# Shaping a nanobody against RimM

The target is RimM from Alkaliphilus metalliredigens, a protein that helps the small ribosomal subunit mature. The site centres on its N-terminal strand and a neighbouring loop. What follows about structures and outcomes is predicted from a model: plausible, but not verified by measurement.

Target sequence: MKKMLKVGQIVNTHGIKGELKVTSLSDYLERFEELEWVYIQGYDEKYYIGNIKYRPTTVILSFEGYDNINIVEQFKGKYVLIDESQRRELPEDTFYKADLIGLDGYTVEEVYLGKLVDIIQAGSNEVYVFRDKETNKDILIPAVKEFIPEISLEKKRITVDPIEGMIE

Starting nanobody, numbered sequentially along the chain: QVQLQESGGGLVQAGGSLRLSCAASGSLSSLDSMGWYRQAPGKQRELVAAIYSSGSTNYANSVKGRFTISRDNAANTVYLQMNSLKPEDTAVYYCNVQLDPNPEEIEIYWGQGTQVTVSS

Backbone model:
């Protein structure tokens, strides 16, 4: 017995080039970007995802090699599935931004930096913005392992190891 | 839980016929589809034919017109009538049963497989 997990349902074809409109059954629409392949209910084949287009509550998917409405019309009504090996588990030290916002920042010397209020992109790296409610001052820490040795969702804290002059 | 009993394989001359059967037993209230896959040496397992709870069918292009899938709903048994057999049909044929028991999951059951050999 093999269990397959439902991540979407094909509700219709989209256009004539083999695209499919899919209602997401996953926790978030961007889940499909994390999948290299999926299965379709009733078929024991890997379907490699080609293009992805987002709509407010649906995703428009195409599959490599399935570029014609006549080939894909048979998939209407079927679930999009993943196997247990594709089940989402975050790699160690990987976090959703929404889970990090609101965590308390402390230095390794236990100096309070405030709460994480924003994550901004600076070149190739992200920057964590901490704001202390009492000072209303923003402290910007590059989100790299050297400066962020620990993130604990259980403790609701982010530990920062700054270099001299980074915080002041 | 579901158990599958396959039968009907064997050796047959090209142009001949065989009929495969697969009886499913156990907890089948959420049955979605029954069907047949095959795997030839050195090849990936491929769909041959499936019949869905709606009564609709799906066939691989290589077997259309030669193979017919049918189901006895009372016995929960699926049949594959294989006519005009060719050496290229030589493979292990696997019964496949899929259940749709809840909003989150599909359950897939495989038979042990039955050998079909078509001699020239």
């Amino acid at each position: 017995m093999k269990k397959m997990l439902k991540v979407g349902q094909i509700v219709n074809t989209h256009g004539i080039k083999g695209e499919l409109k899919v209602t997401s059954l996953s926790d978030y629409l961007e889940r499909f970007e994390e999948l290299e392949w999926v299965y379709i209910q009733g078929y024991d084949e890997k379907y490699y995802i080609g293009n992805i287009k987002y709509r407010p509550t649906t995703v428009i998917l195409s599959f490599e090699g399935y570029d014609n409405i006549n080939i894909v019309e048979q998939f209407k009504g079927k679930y999009v599935l993943i196997d247990e090996s594709q089940r989402r588990e975050l790699p160690e030290d990987t976090f959703y931004k929404a889970d990090l916002i609101g965590l308390d920042g402390y230095t390794v010397e236990e100096v309070y930096l405030g709460k994480l209020v924003d994550i901004i992109q600076a070149g190739s790296n992200e920057v964590y913005v901490f704001r202390d409610k009492e000072t209303n001052k923003d402290i910007l820490i590059p989100a790299v392992k050297e400066f962020i040795p620990e993130i604990s969702l259980e403790k609701k804290r982010i530990t920062v190891d700054p270099i001299e002059g980074m915080i002041e | 839980q579901v158990q599958l009993q396959e039968s009907g394989g064997g050796l047959v001359q090209a142009g001949g016929s065989l009929r495969l059967s697969c009886a499913a037993s156990g907890s089948l209230s959420s049955l979605d589809s029954m069907g047949w896959y095959r795997q030839a040496p050195g090849k990936q397992r491929e769909l041959v034919a499936a019949i869905y709870s709606s009564g609709s069918t799906n066939y691989a292009n290589s077997v259309k017109g030669r193979f017919t899938i049918s189901r006895d709903n009372a016995a929960n048994t699926v049949y594959l009538q294989m006519n005009s057999l060719k050496p290229e049909d030589t493979a292990v044929y696997y019964c496949n049963v899929q259940l749709d028991p809840n909003p989150e999951e599909i359950e897939i059951y495989w038979g042990q497989g039955t050998q079909v050999t078509v001699s020239s």

The binder's CDR3 runs alongside the target strand, with Glu104, Ile106 and Ile108 pairing backbone to backbone with target Lys6, Met4 and Lys2. Binder Asp32, Tyr37, Arg45 and Trp110 meet the target loop from Gln41 to Asp44. Each candidate is made from, and compared with, the best design so far.

## 1. p.Ile108Met

This replacement is predicted to be tolerated, with no real change. Like isoleucine, methionine pairs with the backbone of target Lys2 and lies against Met4, so one hydrophobic residue seems to stand in for another. The starting design stays.

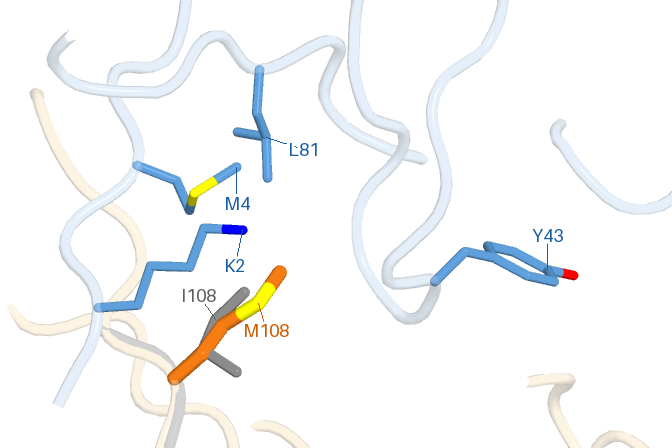
The p.Ile108Met replacement near target Lys2 and Met4, with the old side chain gray, the new one orange and target residues blue. These views use one predicted model apiece and draw its polar contacts as dashes; only those that persist from model to model count as bonds in the text.

## 2. p.Asp100Leu

The candidate is a poorer predicted binder and is set aside. Asp100 in CDR3 forms a salt bridge with target Lys6, which leucine cannot make. The lost charge is a likely cause, though the new pose is too uncertain to confirm it.

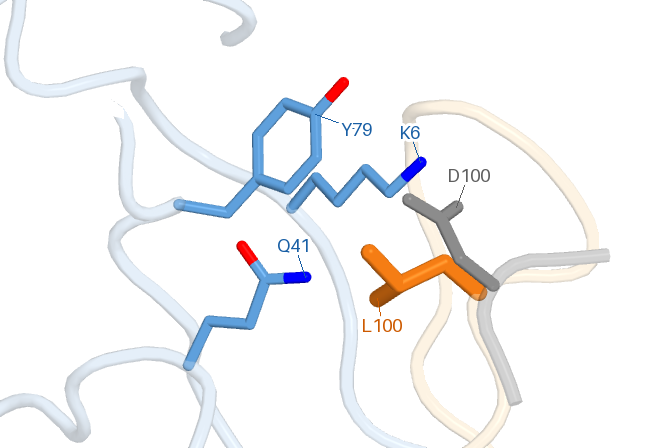
The p.Asp100Leu replacement laid onto the earlier pose, near target Lys6, Gln41 and Tyr79.

## 3. p.Asp32Tyr + p.Gln98Thr

The modelled interface deteriorates sharply. Asp32 in CDR1 hydrogen-bonds to target Gln41, while Gln98 in CDR3 grazes Gln41 and Gly42. A bulky ring may not suit the aspartate's place, but the candidate cannot be positioned reliably and either replacement could be responsible.

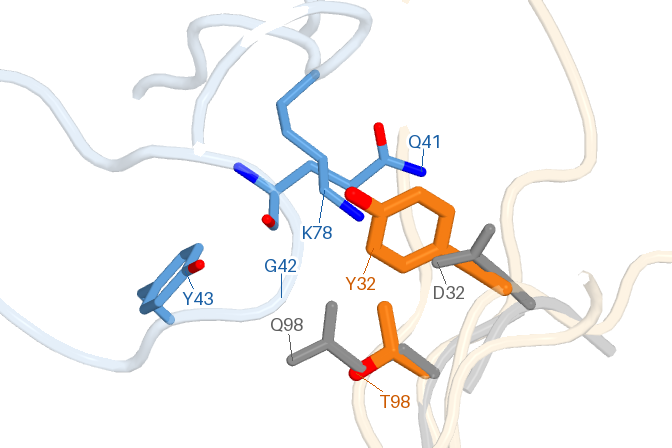
The p.Asp32Tyr + p.Gln98Thr pair laid onto the earlier pose, beside target Gln41 and Gly42.

## 4. p.Pro103Glu + p.Glu105Gln

The predicted effect is neutral, and neither replacement is kept. Position 103 only brushes target Lys6 with either side chain. Gln105 still rests on target Lys3 but gives up the salt bridge and the contact with Leu5. That charge pair appears dispensable, although a new hydrogen bond from binder Glu104 to the backbone of target Ala98 may compensate.

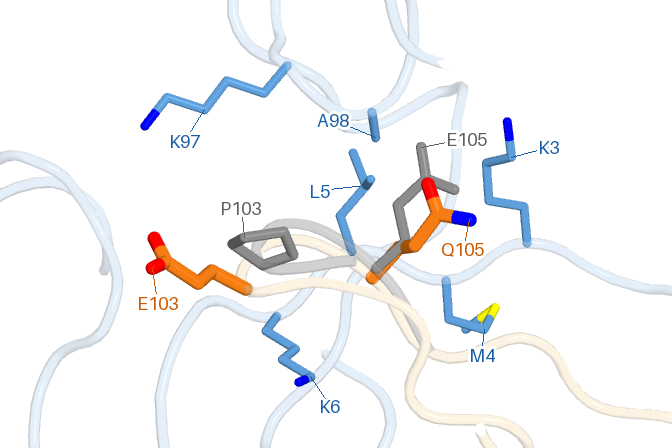
The p.Pro103Glu + p.Glu105Gln pair near target Lys3, Leu5 and Lys6.

## 5. p.Glu104Phe + p.Ile106Leu

This candidate is expected to be a much stronger binder and becomes the best design so far. Both CDR3 positions keep their backbone pairing. Phe104 adds packing against target Lys97, Ala98, Ile101 and Ile119, whose aliphatic surfaces should suit a ring better than a carboxylate. Leu106 stays on target Leu81 and trades Lys6 for Gln41, while binder Asn102 and Pro103 settle against target Ile101 and Asp118. The ring is the more obvious explanation, but this pair cannot apportion the gain.

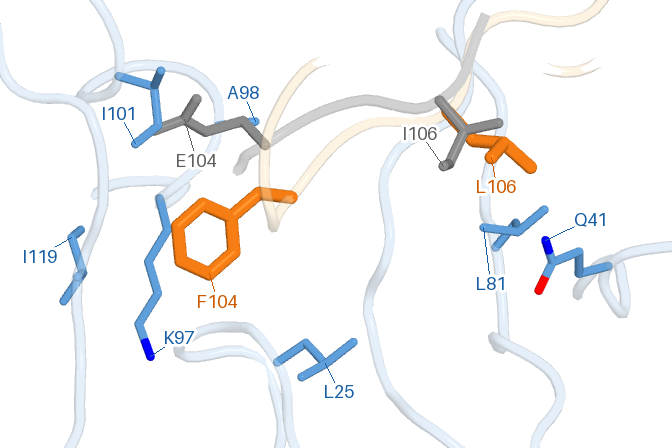
The p.Glu104Phe + p.Ile106Leu pair among target Gln41, Leu81, Lys97, Ala98, Ile101 and Ile119.

## 6. p.Tyr52Phe

The predicted effect is negative, so tyrosine stays. This CDR2 residue barely reaches target Lys78, and without its hydroxyl it only skims Lys78 and Gln41. Such faint contacts do not explain the loss.

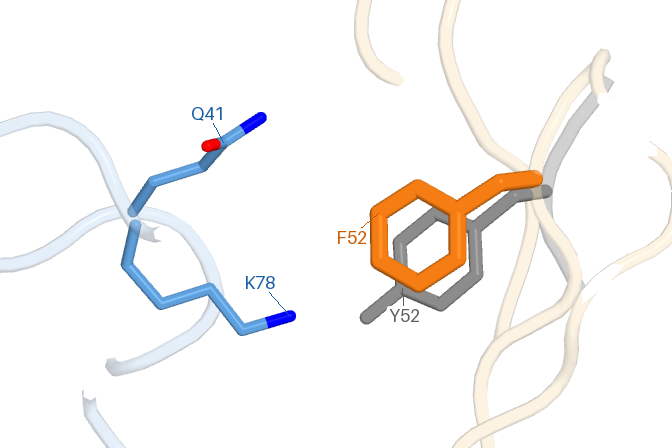
The p.Tyr52Phe replacement near target Gln41 and Lys78.

## 7. p.Asn102Gln + p.Ile108Gly

Together these are predicted to be severely damaging. Gln102 leans on target Ile101 as asparagine does. Gly108 keeps the backbone bond to target Lys2 but has no side chain to cover Met4, and glycine also tends to loosen a strand. That makes it the likelier culprit, though it is not tested alone.

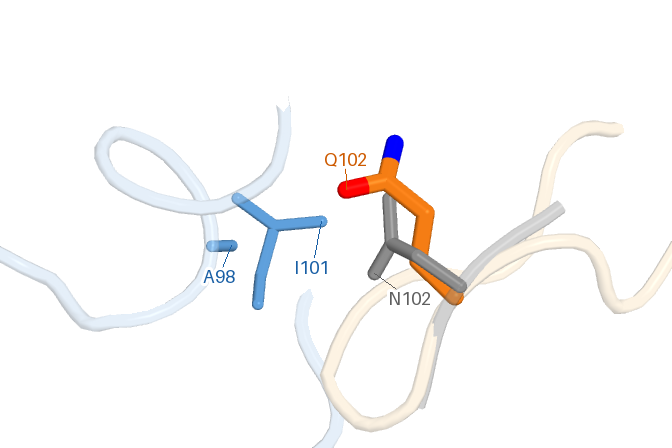
The p.Asn102Gln replacement near target Ala98 and Ile101.

## 8. p.Ile108Leu + p.Tyr109Asp

A far weaker binder is expected, and the pair is dropped. In the parent, Ile108 lies on target Met4 and Tyr109 on Met1. Aspartate is a poor partner for a methionine side chain, but with no dependable pose the new contacts are unknown.

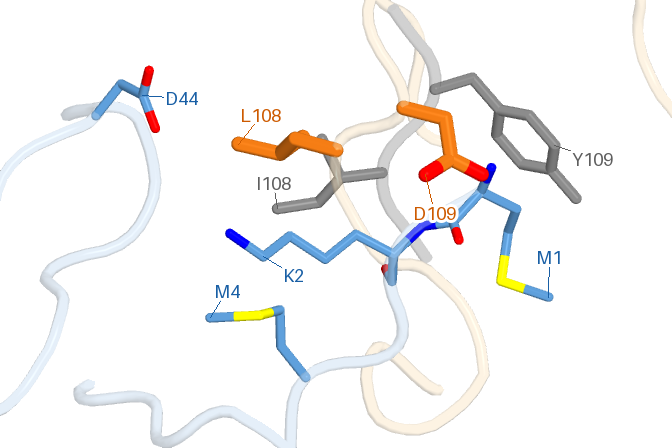
The p.Ile108Leu + p.Tyr109Asp pair laid onto the earlier pose, near target Met1, Lys2 and Met4.

## 9. p.Ile108Leu

The modelled interface improves, and Leu108 is carried forward. It keeps the backbone bond to target Lys2 and the packing on Met4, while binder Leu106 gains contact with target Lys6 and binder Glu105 leaves Lys3. Leucine's branching may seat the strand more comfortably. The result also points to Asp109 as the trouble in candidate 8.

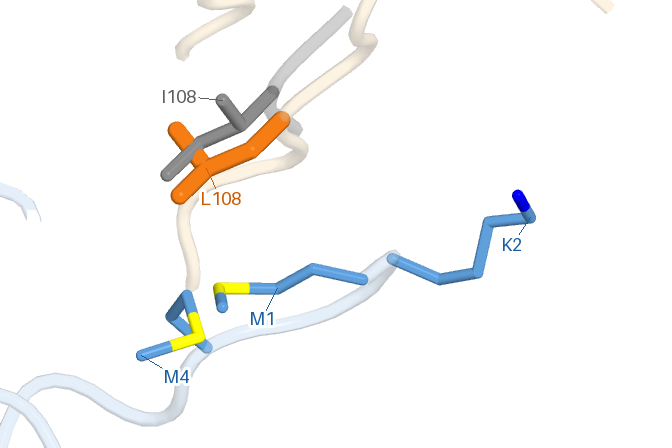
The p.Ile108Leu replacement near target Met1, Lys2 and Met4.

## 10. p.Leu31Phe + p.Leu99Arg

This is a much poorer predicted binder. Neither position 31 in CDR1 nor position 99 in CDR3 touches the target consistently, before or after, yet binder Asn102 loses a backbone hydrogen bond to target Lys6. The effect is probably indirect, perhaps through the way these leucines support the loops.

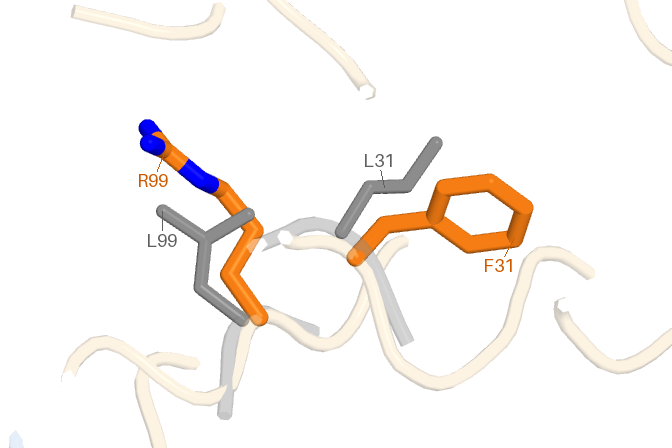
The p.Leu31Phe + p.Leu99Arg pair, with no target residue close enough to be drawn.

## 11. p.Pro103Trp + p.Leu108Trp

The predicted effect is strongly negative. In the parent, the backbone of Pro103 hydrogen-bonds to target Lys6, and Leu108 fits against Met4. Tryptophan could crowd either place or distort CDR3, but the candidate has no trustworthy pose to show which.

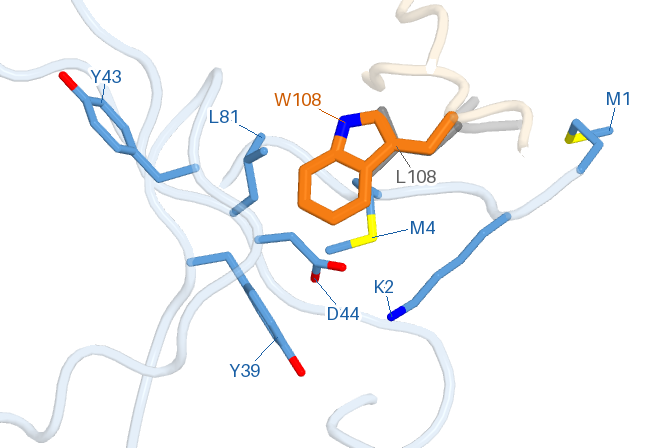
The p.Leu108Trp replacement near target Met4, Tyr43, Asp44 and Leu81.

## 12. p.Tyr52Phe

With Leu108 now present, this replacement is predicted to be tolerated, without gain, and is not kept. Tyr52 here hydrogen-bonds to target Lys78, whereas Phe52 packs against Gly42, Tyr43 and Lys78. Binder Leu47 and Ala50 also meet target Tyr43, and binder Tyr37 moves its hydrogen bond from the backbone of Gly42 to that of Asp44. New packing seems to balance the lost polar bond, an exchange absent in candidate 6.

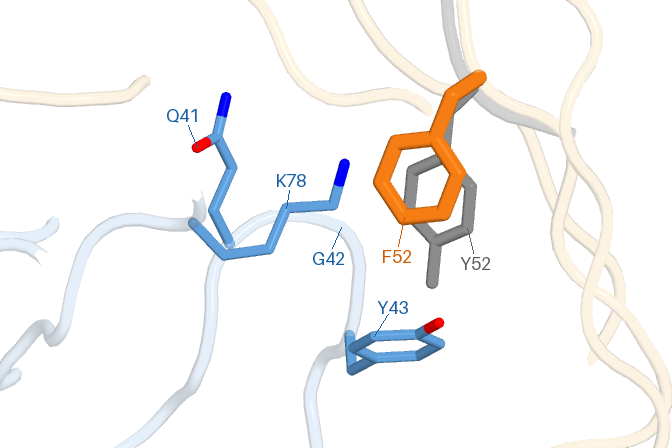
The p.Tyr52Phe replacement beside target Gly42, Tyr43 and Lys78.

## 13. p.Pro103Glu + p.Phe104Glu

The modelled interface deteriorates badly. Glu103 loses proline's backbone bond to target Lys6. Glu104 stays paired with Lys6 and hydrogen-bonds to the backbone of target Ala98, but the ring's packing on Lys97, Ala98, Ile101 and Ile119 is gone. Since Glu103 was tolerated in candidate 4, suspicion falls mainly on position 104.

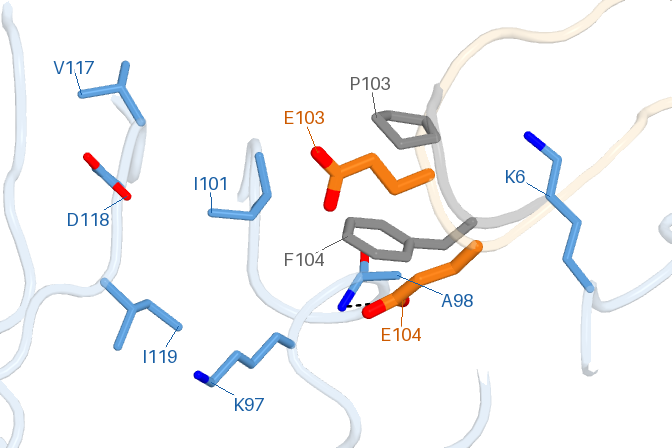
The p.Pro103Glu + p.Phe104Glu pair near target Lys6, Ala98, Ile101 and Ile119.

## 14. p.Asn58Trp + p.Phe104Met

This candidate is expected to be a much weaker binder. Trp58 in CDR2 only grazes target Tyr43, as asparagine does, along with Gln74. Met104 holds on to target Lys97 and Ala98 but misses Ile101 and Ile119, and binder Trp110 leaves target Asp44. Hydrophobicity without the ring's shape may be insufficient, though Trp58 could share the blame.

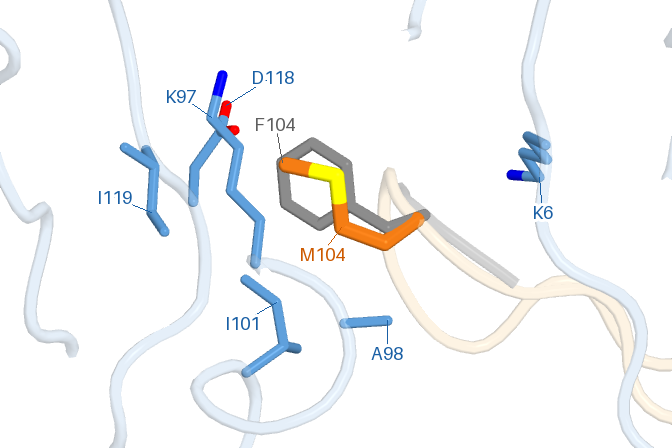
The p.Phe104Met replacement near target Lys97, Ala98, Ile101 and Ile119.

## 15. p.Phe104Gln + p.Leu108Ile

The pair is predicted to be highly damaging. Gln104 likewise touches target Lys97 and Ala98 while losing both isoleucines. Ile108 keeps leucine's contacts but undoes an earlier gain, so both replacements probably contribute. Binder Tyr37 and Trp110 also stop packing on target Asp44.

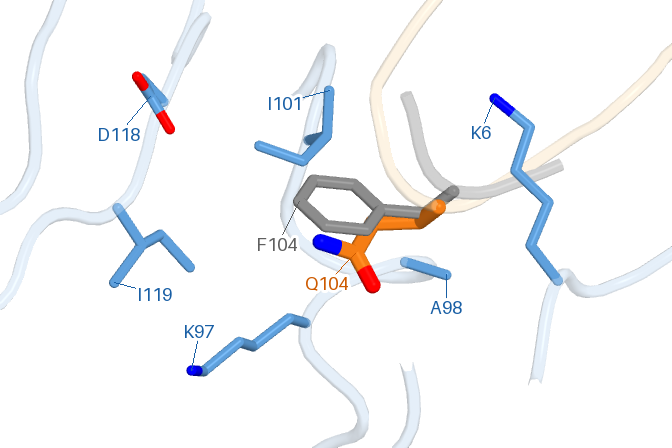
The p.Phe104Gln replacement near target Lys97, Ala98, Ile101 and Ile119.

## 16. p.Tyr52Phe + p.Pro101Ala

This combination is predicted to be advantageous and becomes the best design so far. Phe52 again exchanges the hydrogen bond to target Lys78 for packing on Gly42, Tyr43 and Lys78, with the same shifts at binder Tyr37, Leu47 and Ala50. Binder Arg45 loses its salt bridge to target Asp44. Neither proline nor alanine at binder position 101 makes steady contact. Because Phe52 alone was neutral in this background, Ala101 appears to tip the balance, perhaps by letting CDR3 relax.

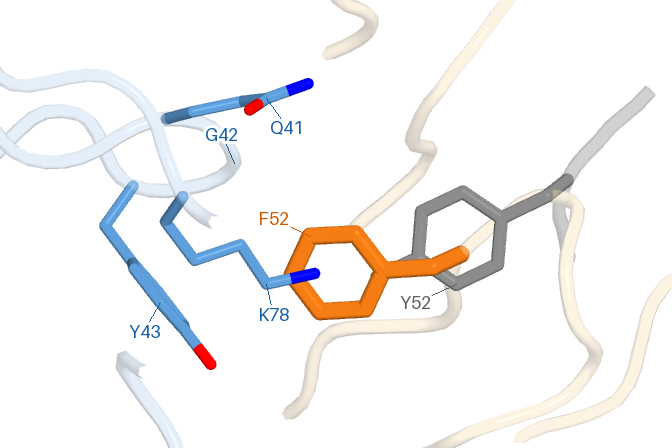
The p.Tyr52Phe replacement beside target Gly42, Tyr43 and Lys78.

## 17. p.Phe104Asp

The candidate is a far poorer predicted binder. Asp104 keeps the pairing with target Lys6 and both touches and hydrogen-bonds to Ala98, but abandons Lys97, Ile101 and Ile119. Binder Asn102 and Pro103 also come away from target Ile101. This single replacement shows how much rests on position 104: a short, charged side chain apparently cannot substitute for the ring.

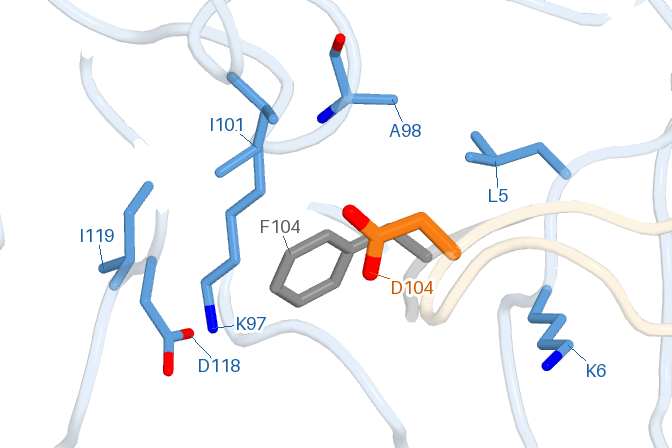
The p.Phe104Asp replacement near target Lys6, Ala98, Ile101 and Ile119.

## 18. p.Phe104Trp

A weaker binder is expected, though the loss is smaller than with aspartate. Trp104 retains phenylalanine's contacts and reaches target Asp118 too. However, binder Asn102 loses its hydrogen bond to target Ala98, and binder Pro103 loses its hold on Lys6 and Ile101. The larger ring seems to cover the patch at the expense of its neighbours, so phenylalanine stays.

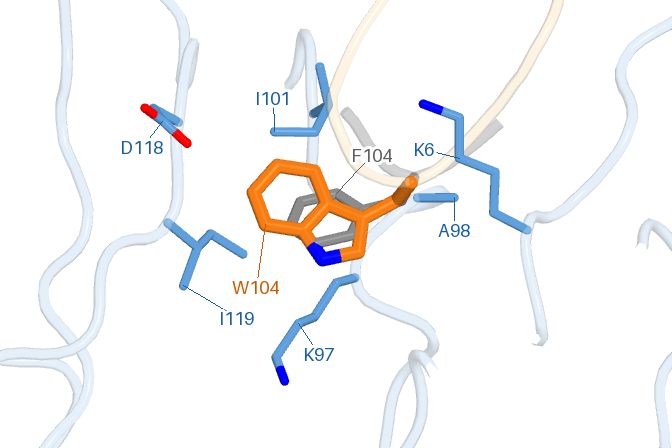
The p.Phe104Trp replacement near target Lys97, Ile101, Asp118 and Ile119.

## The final design

Candidate 16 is the best overall, carrying p.Tyr52Phe + p.Pro101Ala + p.Glu104Phe + p.Ile106Leu + p.Ile108Leu. It is a much better predicted binder than the start, with a confidently modelled interface.

Final sequence: QVQLQESGGGLVQAGGSLRLSCAASGSLSSLDSMGWYRQAPGKQRELVAAIFSSGSTNYANSVKGRFTISRDNAANTVYLQMNSLKPEDTAVYYCNVQLDANPFELELYWGQGTQVTVSS

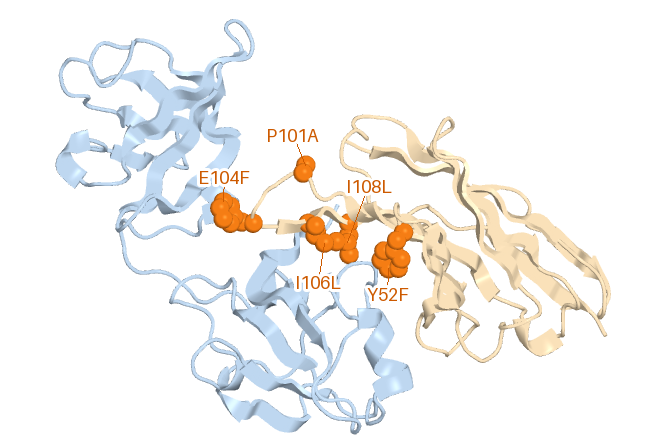
The final complex, with the target pale blue, the binder pale orange and side chains that differ from the start as orange spheres.

## What this target wants

The predictions favor a CDR3 that pairs its backbone with target Lys2, Met4 and Lys6 and sets well-fitted hydrophobic side chains along that strand. Binder position 104 does best with phenylalanine, which reaches target Ile101 and Ile119 without displacing its neighbours. Leucine at 108 suits target Met4 better than isoleucine, and leucine at 106 covers target Leu81, although its own contribution is not isolated. Asp100 is worth keeping opposite target Lys6, as is Tyr109 against Met1.

At the target loop, the favored design packs binder Leu47, Ala50 and Phe52 around Tyr43, with Asp32 bonded to Gln41 and Tyr37 and Trp110 holding Asp44. Phe52 is part of a gain only alongside Ala101.

The predictions argue against polar or oversized residues at 104, leucine at 100 and aspartate at 109. Methionine at 104, glycine or tryptophan at 108, and replacements of Leu31, Asp32 or Leu99 also look risky, though they appear only in pairs. Throughout, fit seems to matter more than bulk, and an added contact does not guarantee stronger predicted binding.